# Fitting an antibody to a DUF4279 domain-containing protein

A methionine at the very start of the target chain sits among the side chains of an antibody Fv. The target is a DUF4279 domain-containing protein, and its site also offers tryptophans and several acidic residues. Nothing here has been assayed: the structures and all effects on binding are a model's predictions.

Target: MSMTSYIGLNVELPVREYEEESREKTLYIGQSFSDQGSLEEIQETKFPEKYVYEVTFDWWGLELSQYQDEEMYEENKQALHLLCDQMDAYLRPGEYFYLYTCWIGDESNLIEGEISLPLKDWYREGMELREQTLIRFVKNES

Starting antibody: VH: QVQLVQSGAEVKKPGASVKVSCKAFGYTSKKFFIHWVRQAPGQGLEWVGWIFPSYNMANYAQKFQGRVTMTRDTSISTAYMELSRLRSDDTAVYYCARHDPRYRLVDIWGQGTMVTVSS VL: DIQMTQSPSSVSASVGDRVTIACRASESVSSYLNWYQQRPGKAPQLLIYAASTLQSGVPSRFSGSGSGTDFTLTINSLQPEDFATYYCQQLAGQSLTFGGGTKLEIK

Backbone model:
Amino acid sequence: MSMTSYIGLNVELPVREYEEESREKTLYIGQSFSDQGSLEEIQETKFPEKYVYEVTFDWWGLELSQYQDEEMYEENKQALHLLCDQMDAYLRPGEYFYLYTCWIGDESNLIEGEISLPLKDWYREGMELREQTLIRFVKNES
Amino acid sequence: QVQLVQSGAEVKKPGASVKVSCKAFGYTSKKFFIHWVRQAPGQGLEWVGWIFPSYNMANYAQKFQGRVTMTRDTSISTAYMELSRLRSDDTAVYYCARHDPRYRLVDIWGQGTMVTVSS
Amino acid sequence: DIQMTQSPSSVSASVGDRVTIACRASESVSSYLNWYQQRPGKAPQLLIYAASTLQSGVPSRFSGSGSGTDFTLTINSLQPEDFATYYCQQLAGQSLTFGGGTKLEIK
Repeated sequence: MSMTSYIGLNVELPVREYEEESREKTLYIGQSFSDQGSLEEIQETKFPEKYVYEVTFDWWGLELSQYQDEEMYEENKQALHLLCDQMDAYLRPGEYFYLYTCWIGDESNLIEGEISLPLKDWYREGMELREQTLIRFVKNES
Repeated sequence: QVQLVQSGAEVKKPGASVKVSCKAFGYTSKKFFIHWVRQAPGQGLEWVGWIFPSYNMANYAQKFQGRVTMTRDTSISTAYMELSRLRSDDTAVYYCARHDPRYRLVDIWGQGTMVTVSS
Repeated sequence: DIQMTQSPSSVSASVGDRVTIACRASESVSSYLNWYQQRPGKAPQLLIYAASTLQSGVPSRFSGSGSGTDFTLTINSLQPEDFATYYCQQLAGQSLTFGGGTKLEIK
């Protein structure tokens, strides 16, 4: 049992095959799903977008929660900054990606919340970006 | 050297509570589950629940819902299990065990803590 | 909850014998099935994980097989230190479920 994240967007990304050792303390973006049913469930129920990828940092999903200890919260915050920086390289102004985090096996659960954030300067001190929330990161025109 | 070291034996009366500790040595306990498993004398292994210390998130076996609380103190790499409203059939050895979520295995066990409930 | 049924509940055997212990899950656990050895007064020790993979330091006379619902632990050429209780355990869901145990006794 573990937590993972999914992203959905209309831009195809260059991805690598999943390798266990390569995911430690790094941001992983790929399509190495252990369960094809989970991929199909996310694509059908969460994202209207053409491409779906799994995203983890150090084997874990990218949640910001008040229940996390400070070190895990900071690690996930940095991972989200890395993700947004990478997406900035692939997205044109006005484009976006979706992020959805859940426990593996909960992909069929209903979305509990939806929010939209700018791709740059999205973070506010002490904010939460919880599991089962559909988050849209938008690259601004400016 | 990876190990889990548990607190000492406890003798309790029915209706009391017990709190057992499990301290981790030789690894960071940030992204590991700590399971609690008990064994009554002459009986098999029974899962009580788990805690994920990095989230202070716990999941309990249905049998123990409402009587068990699992907590942690990440500053000293310690997990806790508290069982309340003790009954004589709660007499058991209580083990903590480490689960690395990257693998579906439980590889490191504590030495066990005997909890005796008698009137 | 996934229920694990272990058989036999006890076995009497001699040093040098081959012993087979069975474990059945009430629904598929894929290969997420572990085997433990427990000596009297000691914590369980992991023998086999992922149905068939030996844990580091476990003698090659131990082997595991199966997938889905039916699993087997085999001990070839039984040694005196192998007389213990053996448990199967699933980790496919959000909980752990153990088999009832098999006590291996010297004959």

Numbering is sequential along each chain. Each mutant is compared with the parent, the best design so far.

## Heavy-chain R102I

Can you tell me whether R102I improves affinity? No, predicted affinity drops. In CDR-H3, Arg102 lies against target Trp59, whereas the mutant yields no reliable pose. A short, branched isoleucine may be unable to stretch along the indole ring.

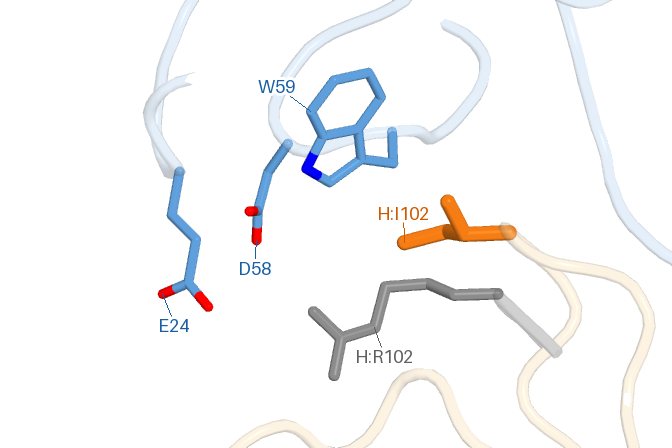
Heavy-chain R102I is shown with the old side chain gray, the new one orange, and target Glu24, Asp58 and Trp59 blue. Here and below, any dashes link polar atoms that lie close in one sampled model; the description keeps to bonds found in a majority of the models.

## Heavy-chain R102K

Up, down or flat: what does R102K do to binding? Flat, the model says, so arginine stays. Lysine keeps the contact with target Trp59, although heavy-chain Met57 loses target Trp103. Taken with isoleucine, this suggests a preference for length, positive charge or both.

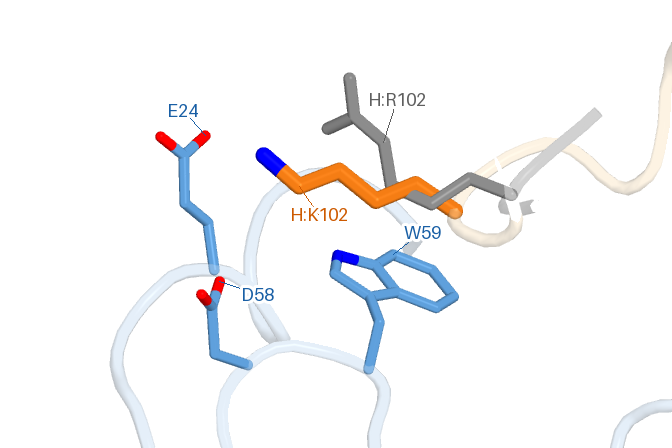
Heavy-chain R102K appears with target Glu24, Asp58 and Trp59.

## Heavy-chain M57L

Would M57L be preferred over the parent? No, neither is predicted to bind better, and methionine stays. Both side chains rest on target Trp103 from CDR-H2, so either hydrophobic shape seems to serve.

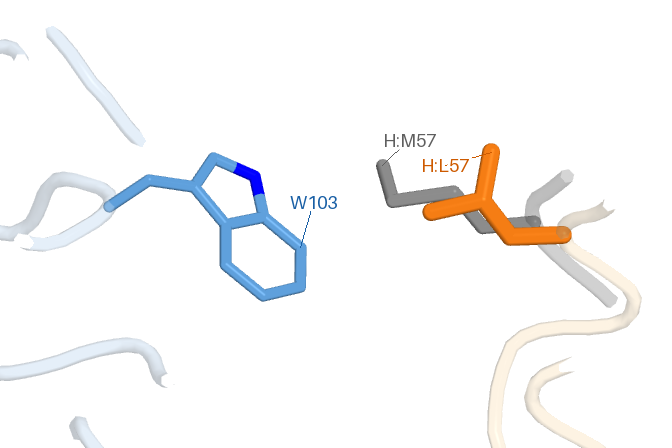
Heavy-chain M57L appears with target Trp103.

## Heavy-chain Y55L

How should Y55L rank against the parent? Below it in predicted binding. Tyr55 in CDR-H2 touches target Met3, Trp60, Gln68 and Met72, and hydrogen-bonds to Trp60, Glu63 and Gln68. The leucine mutant cannot be placed with confidence. It removes ring and hydroxyl together, so either loss could be responsible.

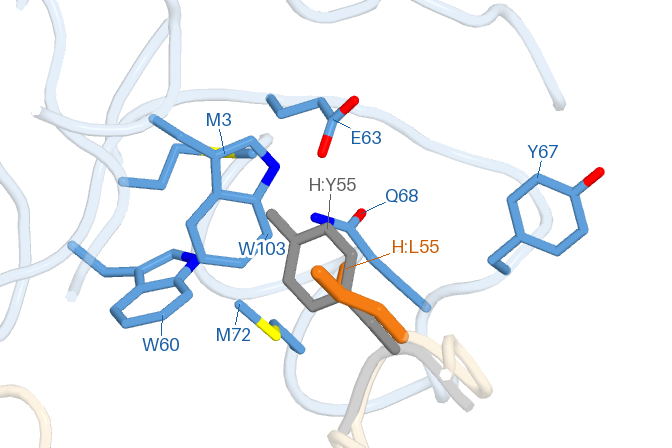
Heavy-chain Y55L is drawn with target residues including Trp60, Glu63, Gln68 and Met72.

## Light-chain Q94K

Does Q94K improve affinity? Yes, predicted affinity improves, and this mutant becomes the parent. Gln94 in CDR-L3 only grazes target Met1 and Asp106. Lysine lies along target Trp103 and forms a salt bridge with Glu131, apparently using both its hydrocarbon stem and its charged tip.

Heavy-chain contacts shift too: Tyr55 gains target Tyr67, Pro101 gains target Ser2, and Met57 leaves target Trp103.

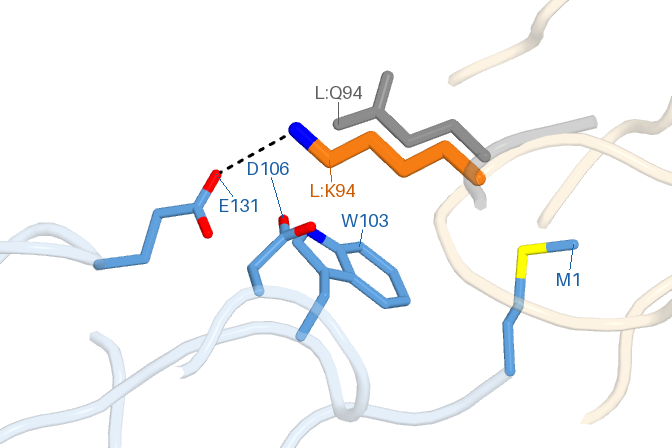
Light-chain Q94K is shown with target Met1, Trp103, Asp106 and Glu131, the old binder overlaid on the new pose.

## Heavy-chain Y55F+P101D+R102S+Y103W

Does binding go up, go down or stay flat with Y55F+P101D+R102S+Y103W? Far down, by prediction, so the parent stands. Besides altering Tyr55, this mutant replaces the CDR-H3 stretch where Pro101 meets target Ser2 and Trp60, Arg102 meets target Trp59, and Tyr103 hydrogen-bonds to target Glu20.

No dependable pose results. A looser, more negative loop may suit this acidic surface poorly, but we cannot blame any single mutation.

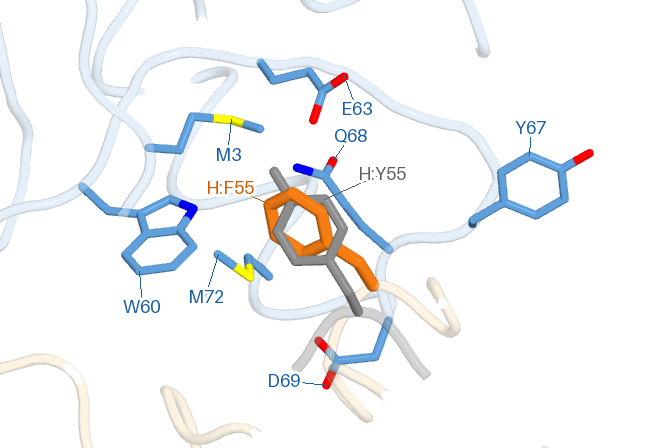
Heavy-chain Y55F, from the combined mutant, appears with target residues including Trp60, Glu63 and Gln68.

## Heavy-chain H99D

Would you choose H99D over the parent? Yes, it is predicted to bind far better, and we carry it forward. His99 in CDR-H3 simply touches target Met1, while aspartate also hydrogen-bonds to that residue's backbone. A carboxylate plausibly suits the start of a chain, where the amino group can be positively charged.

Elsewhere, heavy-chain His35 gains contact with target Met1, heavy-chain Asn56 pairs backbones with target Tyr67, and light-chain Ser30 hydrogen-bonds to target Asp35.

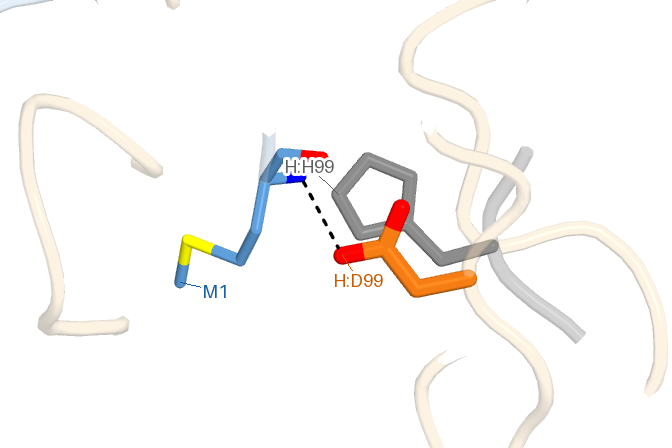
Heavy-chain H99D is drawn with target Met1.

## Heavy-chain Y55F

Where does Y55F alone rank? Above the parent in predicted binding, so it is kept. Phenylalanine gives up the hydrogen bonds to target Trp60, Glu63 and Gln68, but still nestles against Trp60, Tyr67, Gln68 and Met72 and now reaches Trp103.

Given leucine's result, the ring seems to be what matters. The hydroxyl's bonds may not repay the cost of stripping away its water.

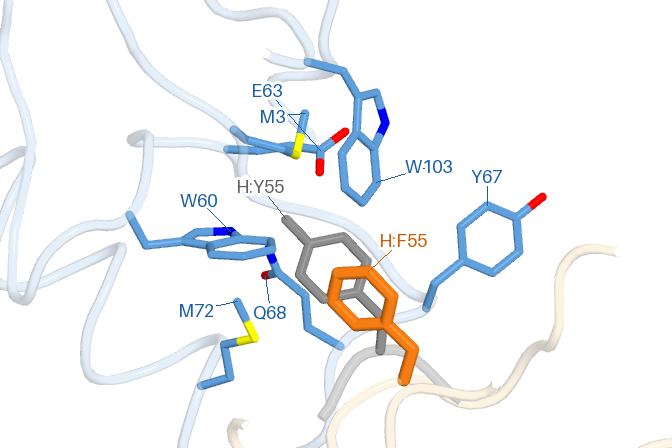
Heavy-chain Y55F is shown with target residues including Trp60, Tyr67, Met72 and Trp103.

## Light-chain L96S

Can anyone say whether L96S improves affinity? No, computed affinity is steady, and the parent stays. Leu96 in CDR-L3 touches target Met1, while serine makes no lasting target contact. Heavy-chain Arg104 also loses target Ile104. Both contacts appear dispensable.

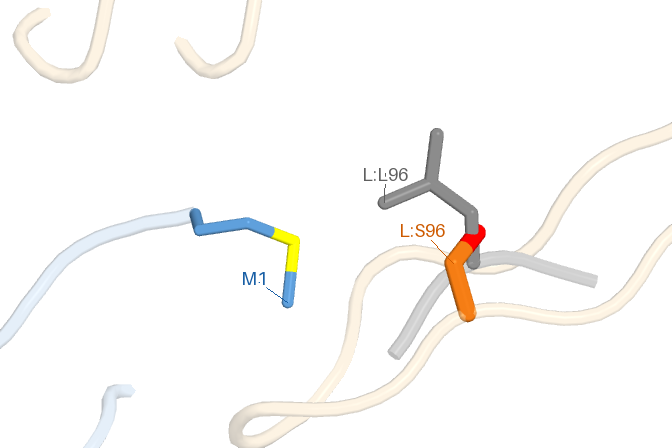
Light-chain L96S appears with target Met1.

## Heavy-chain W50T

Up, down or flat for W50T? Predicted binding is sharply down. Trp50 in CDR-H2 presses against target Met1 and Trp103, and the model finds no convincing pose with threonine. So small a residue probably leaves a gap where the indole sits.

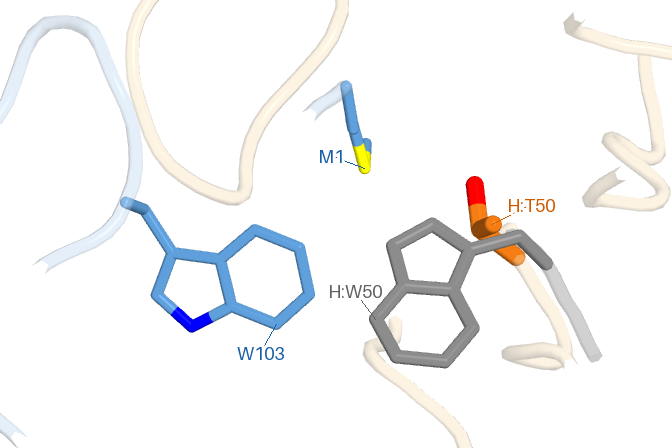
Heavy-chain W50T is drawn with target Met1 and Trp103.

## Light-chain G93N

Would G93N be preferred for engaging the target? No, the parent is expected to bind far better. Gly93 in CDR-L3 forms a backbone-to-backbone hydrogen bond with target Ile104. Asparagine loses it and merely brushes target Met1, while light-chain Tyr32 leaves target Gly105. Glycine likely permits a close approach or a backbone shape that asparagine disturbs.

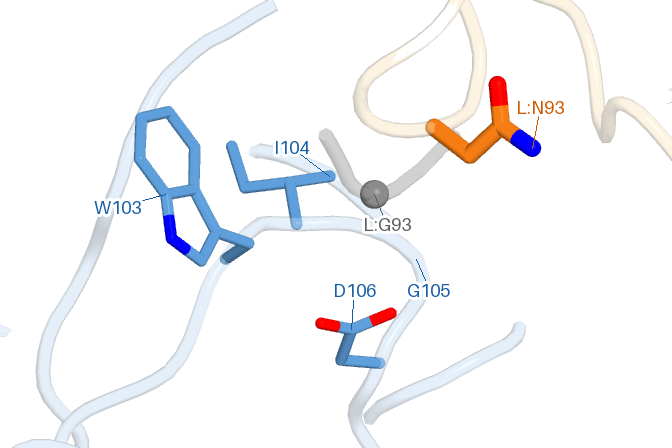
Light-chain G93N is shown with target Trp103, Ile104, Gly105 and Asp106.

## Heavy-chain K31R+R104I with light-chain S30Y+L96S

How should we rank heavy-chain K31R+R104I combined with light-chain S30Y+L96S? Above the parent in modelled binding, and all four mutations go forward.

On the heavy chain, Arg31 keeps lysine's salt bridge to target Glu75, drops the one to Asp58 and leans on Met72. Heavy-chain Ile104 retains arginine's contacts with target Met1, Ser2 and Phe33, but not with the target's own Ile104.

On the light chain, Ser30 only skims target Asp35 and Ser38, whereas Tyr30 settles against target Ser38 and Gly105. Ser96 again lets go of target Met1. Better nonpolar packing may explain the gain, but only L96S has been tried alone, with no clear effect, so the credit cannot be assigned.

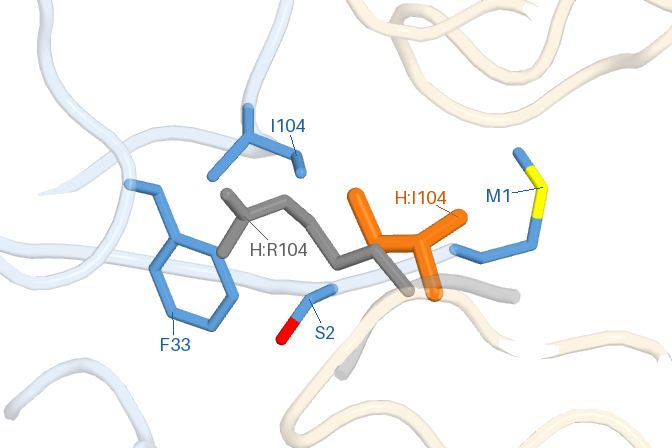
Heavy-chain R104I appears with target Met1, Ser2, Phe33 and Ile104.

## Heavy-chain M57K

Does M57K raise affinity? No, predicted affinity holds steady, so methionine remains. Met57 now rests on target Tyr67, and lysine does the same while bringing its charge near target Arg130. That pairing of like charges carries no evident cost, which suggests, as leucine does, a tolerant position.

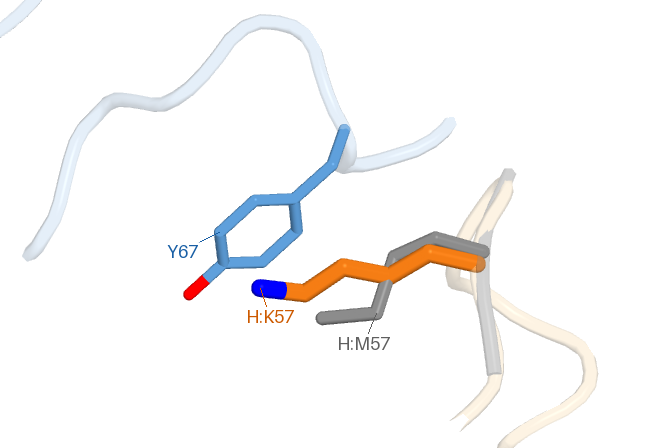
Heavy-chain M57K is drawn with target Tyr67.

## Heavy-chain F33I

Which way does F33I move binding: up, down or flat? Far down, in the model. Phe33 in CDR-H1 spans target Met1, Trp60 and Trp103, while isoleucine reaches only Met1. Hydrophobicity alone seems insufficient, since meeting the tryptophans probably takes a broad ring.

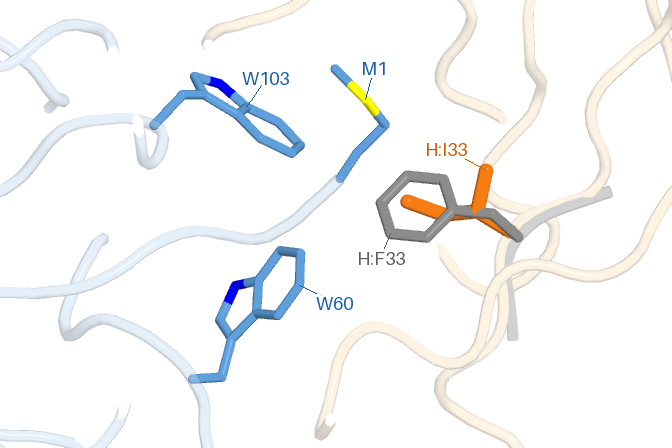
Heavy-chain F33I is shown with target Met1, Trp60 and Trp103.

## Light-chain Y32F

Would Y32F be preferred over the parent? No, neither is predicted to bind better, and tyrosine stays. Tyr32 in CDR-L1 hydrogen-bonds to the backbone of target Phe33. Phenylalanine loses that bond, keeps the contacts with target Ile104 and Gly105, and adds Asp35, while light-chain Tyr30 picks up target Gly37. The extra packing may offset the missing hydroxyl.

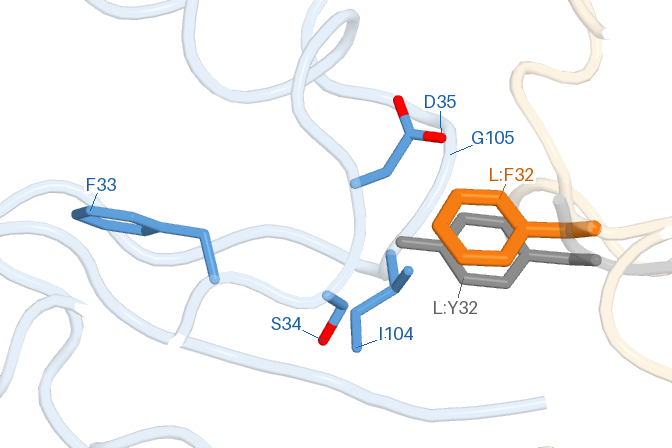
Light-chain Y32F appears with target Phe33, Ser34, Asp35, Ile104 and Gly105.

## What does this target want?

The best design carries heavy-chain K31R+Y55F+H99D+R104I and light-chain S30Y+Q94K+L96S. It is predicted to bind far better than the start, with a confidently modelled interface.

Final antibody: VH: QVQLVQSGAEVKKPGASVKVSCKAFGYTSKRFFIHWVRQAPGQGLEWVGWIFPSFNMANYAQKFQGRVTMTRDTSISTAYMELSRLRSDDTAVYYCARDDPRYILVDIWGQGTMVTVSS VL: DIQMTQSPSSVSASVGDRVTIACRASESVYSYLNWYQQRPGKAPQLLIYAASTLQSGVPSRFSGSGSGTDFTLTINSLQPEDFATYYCQQLAGKSSTFGGGTKLEIK

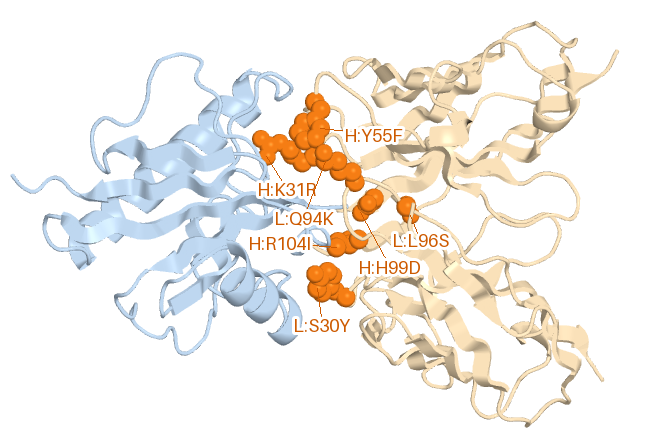
The final complex shows the target in pale blue, the binder in pale orange, and side chains changed from the start as orange spheres.

The predictions favor an aspartate at heavy-chain 99 to meet the backbone of target Met1. They favor aromatic rings at heavy-chain 33, 50 and 55 against the patch formed by target Met1, Trp60 and Trp103, with phenylalanine ahead of tyrosine at 55. Long, positive side chains suit heavy-chain 102, beside target Trp59, and light-chain 94, beside target Trp103 and Glu131. Glycine at light-chain 93 preserves the backbone pairing with target Ile104.

Heavy-chain 57 and light-chain 32 and 96 tolerate the changes tried. What the predictions discourage is trading the central rings for smaller side chains, crowding that glycine, or rewriting heavy-chain 101 to 103 wholesale toward negative charge.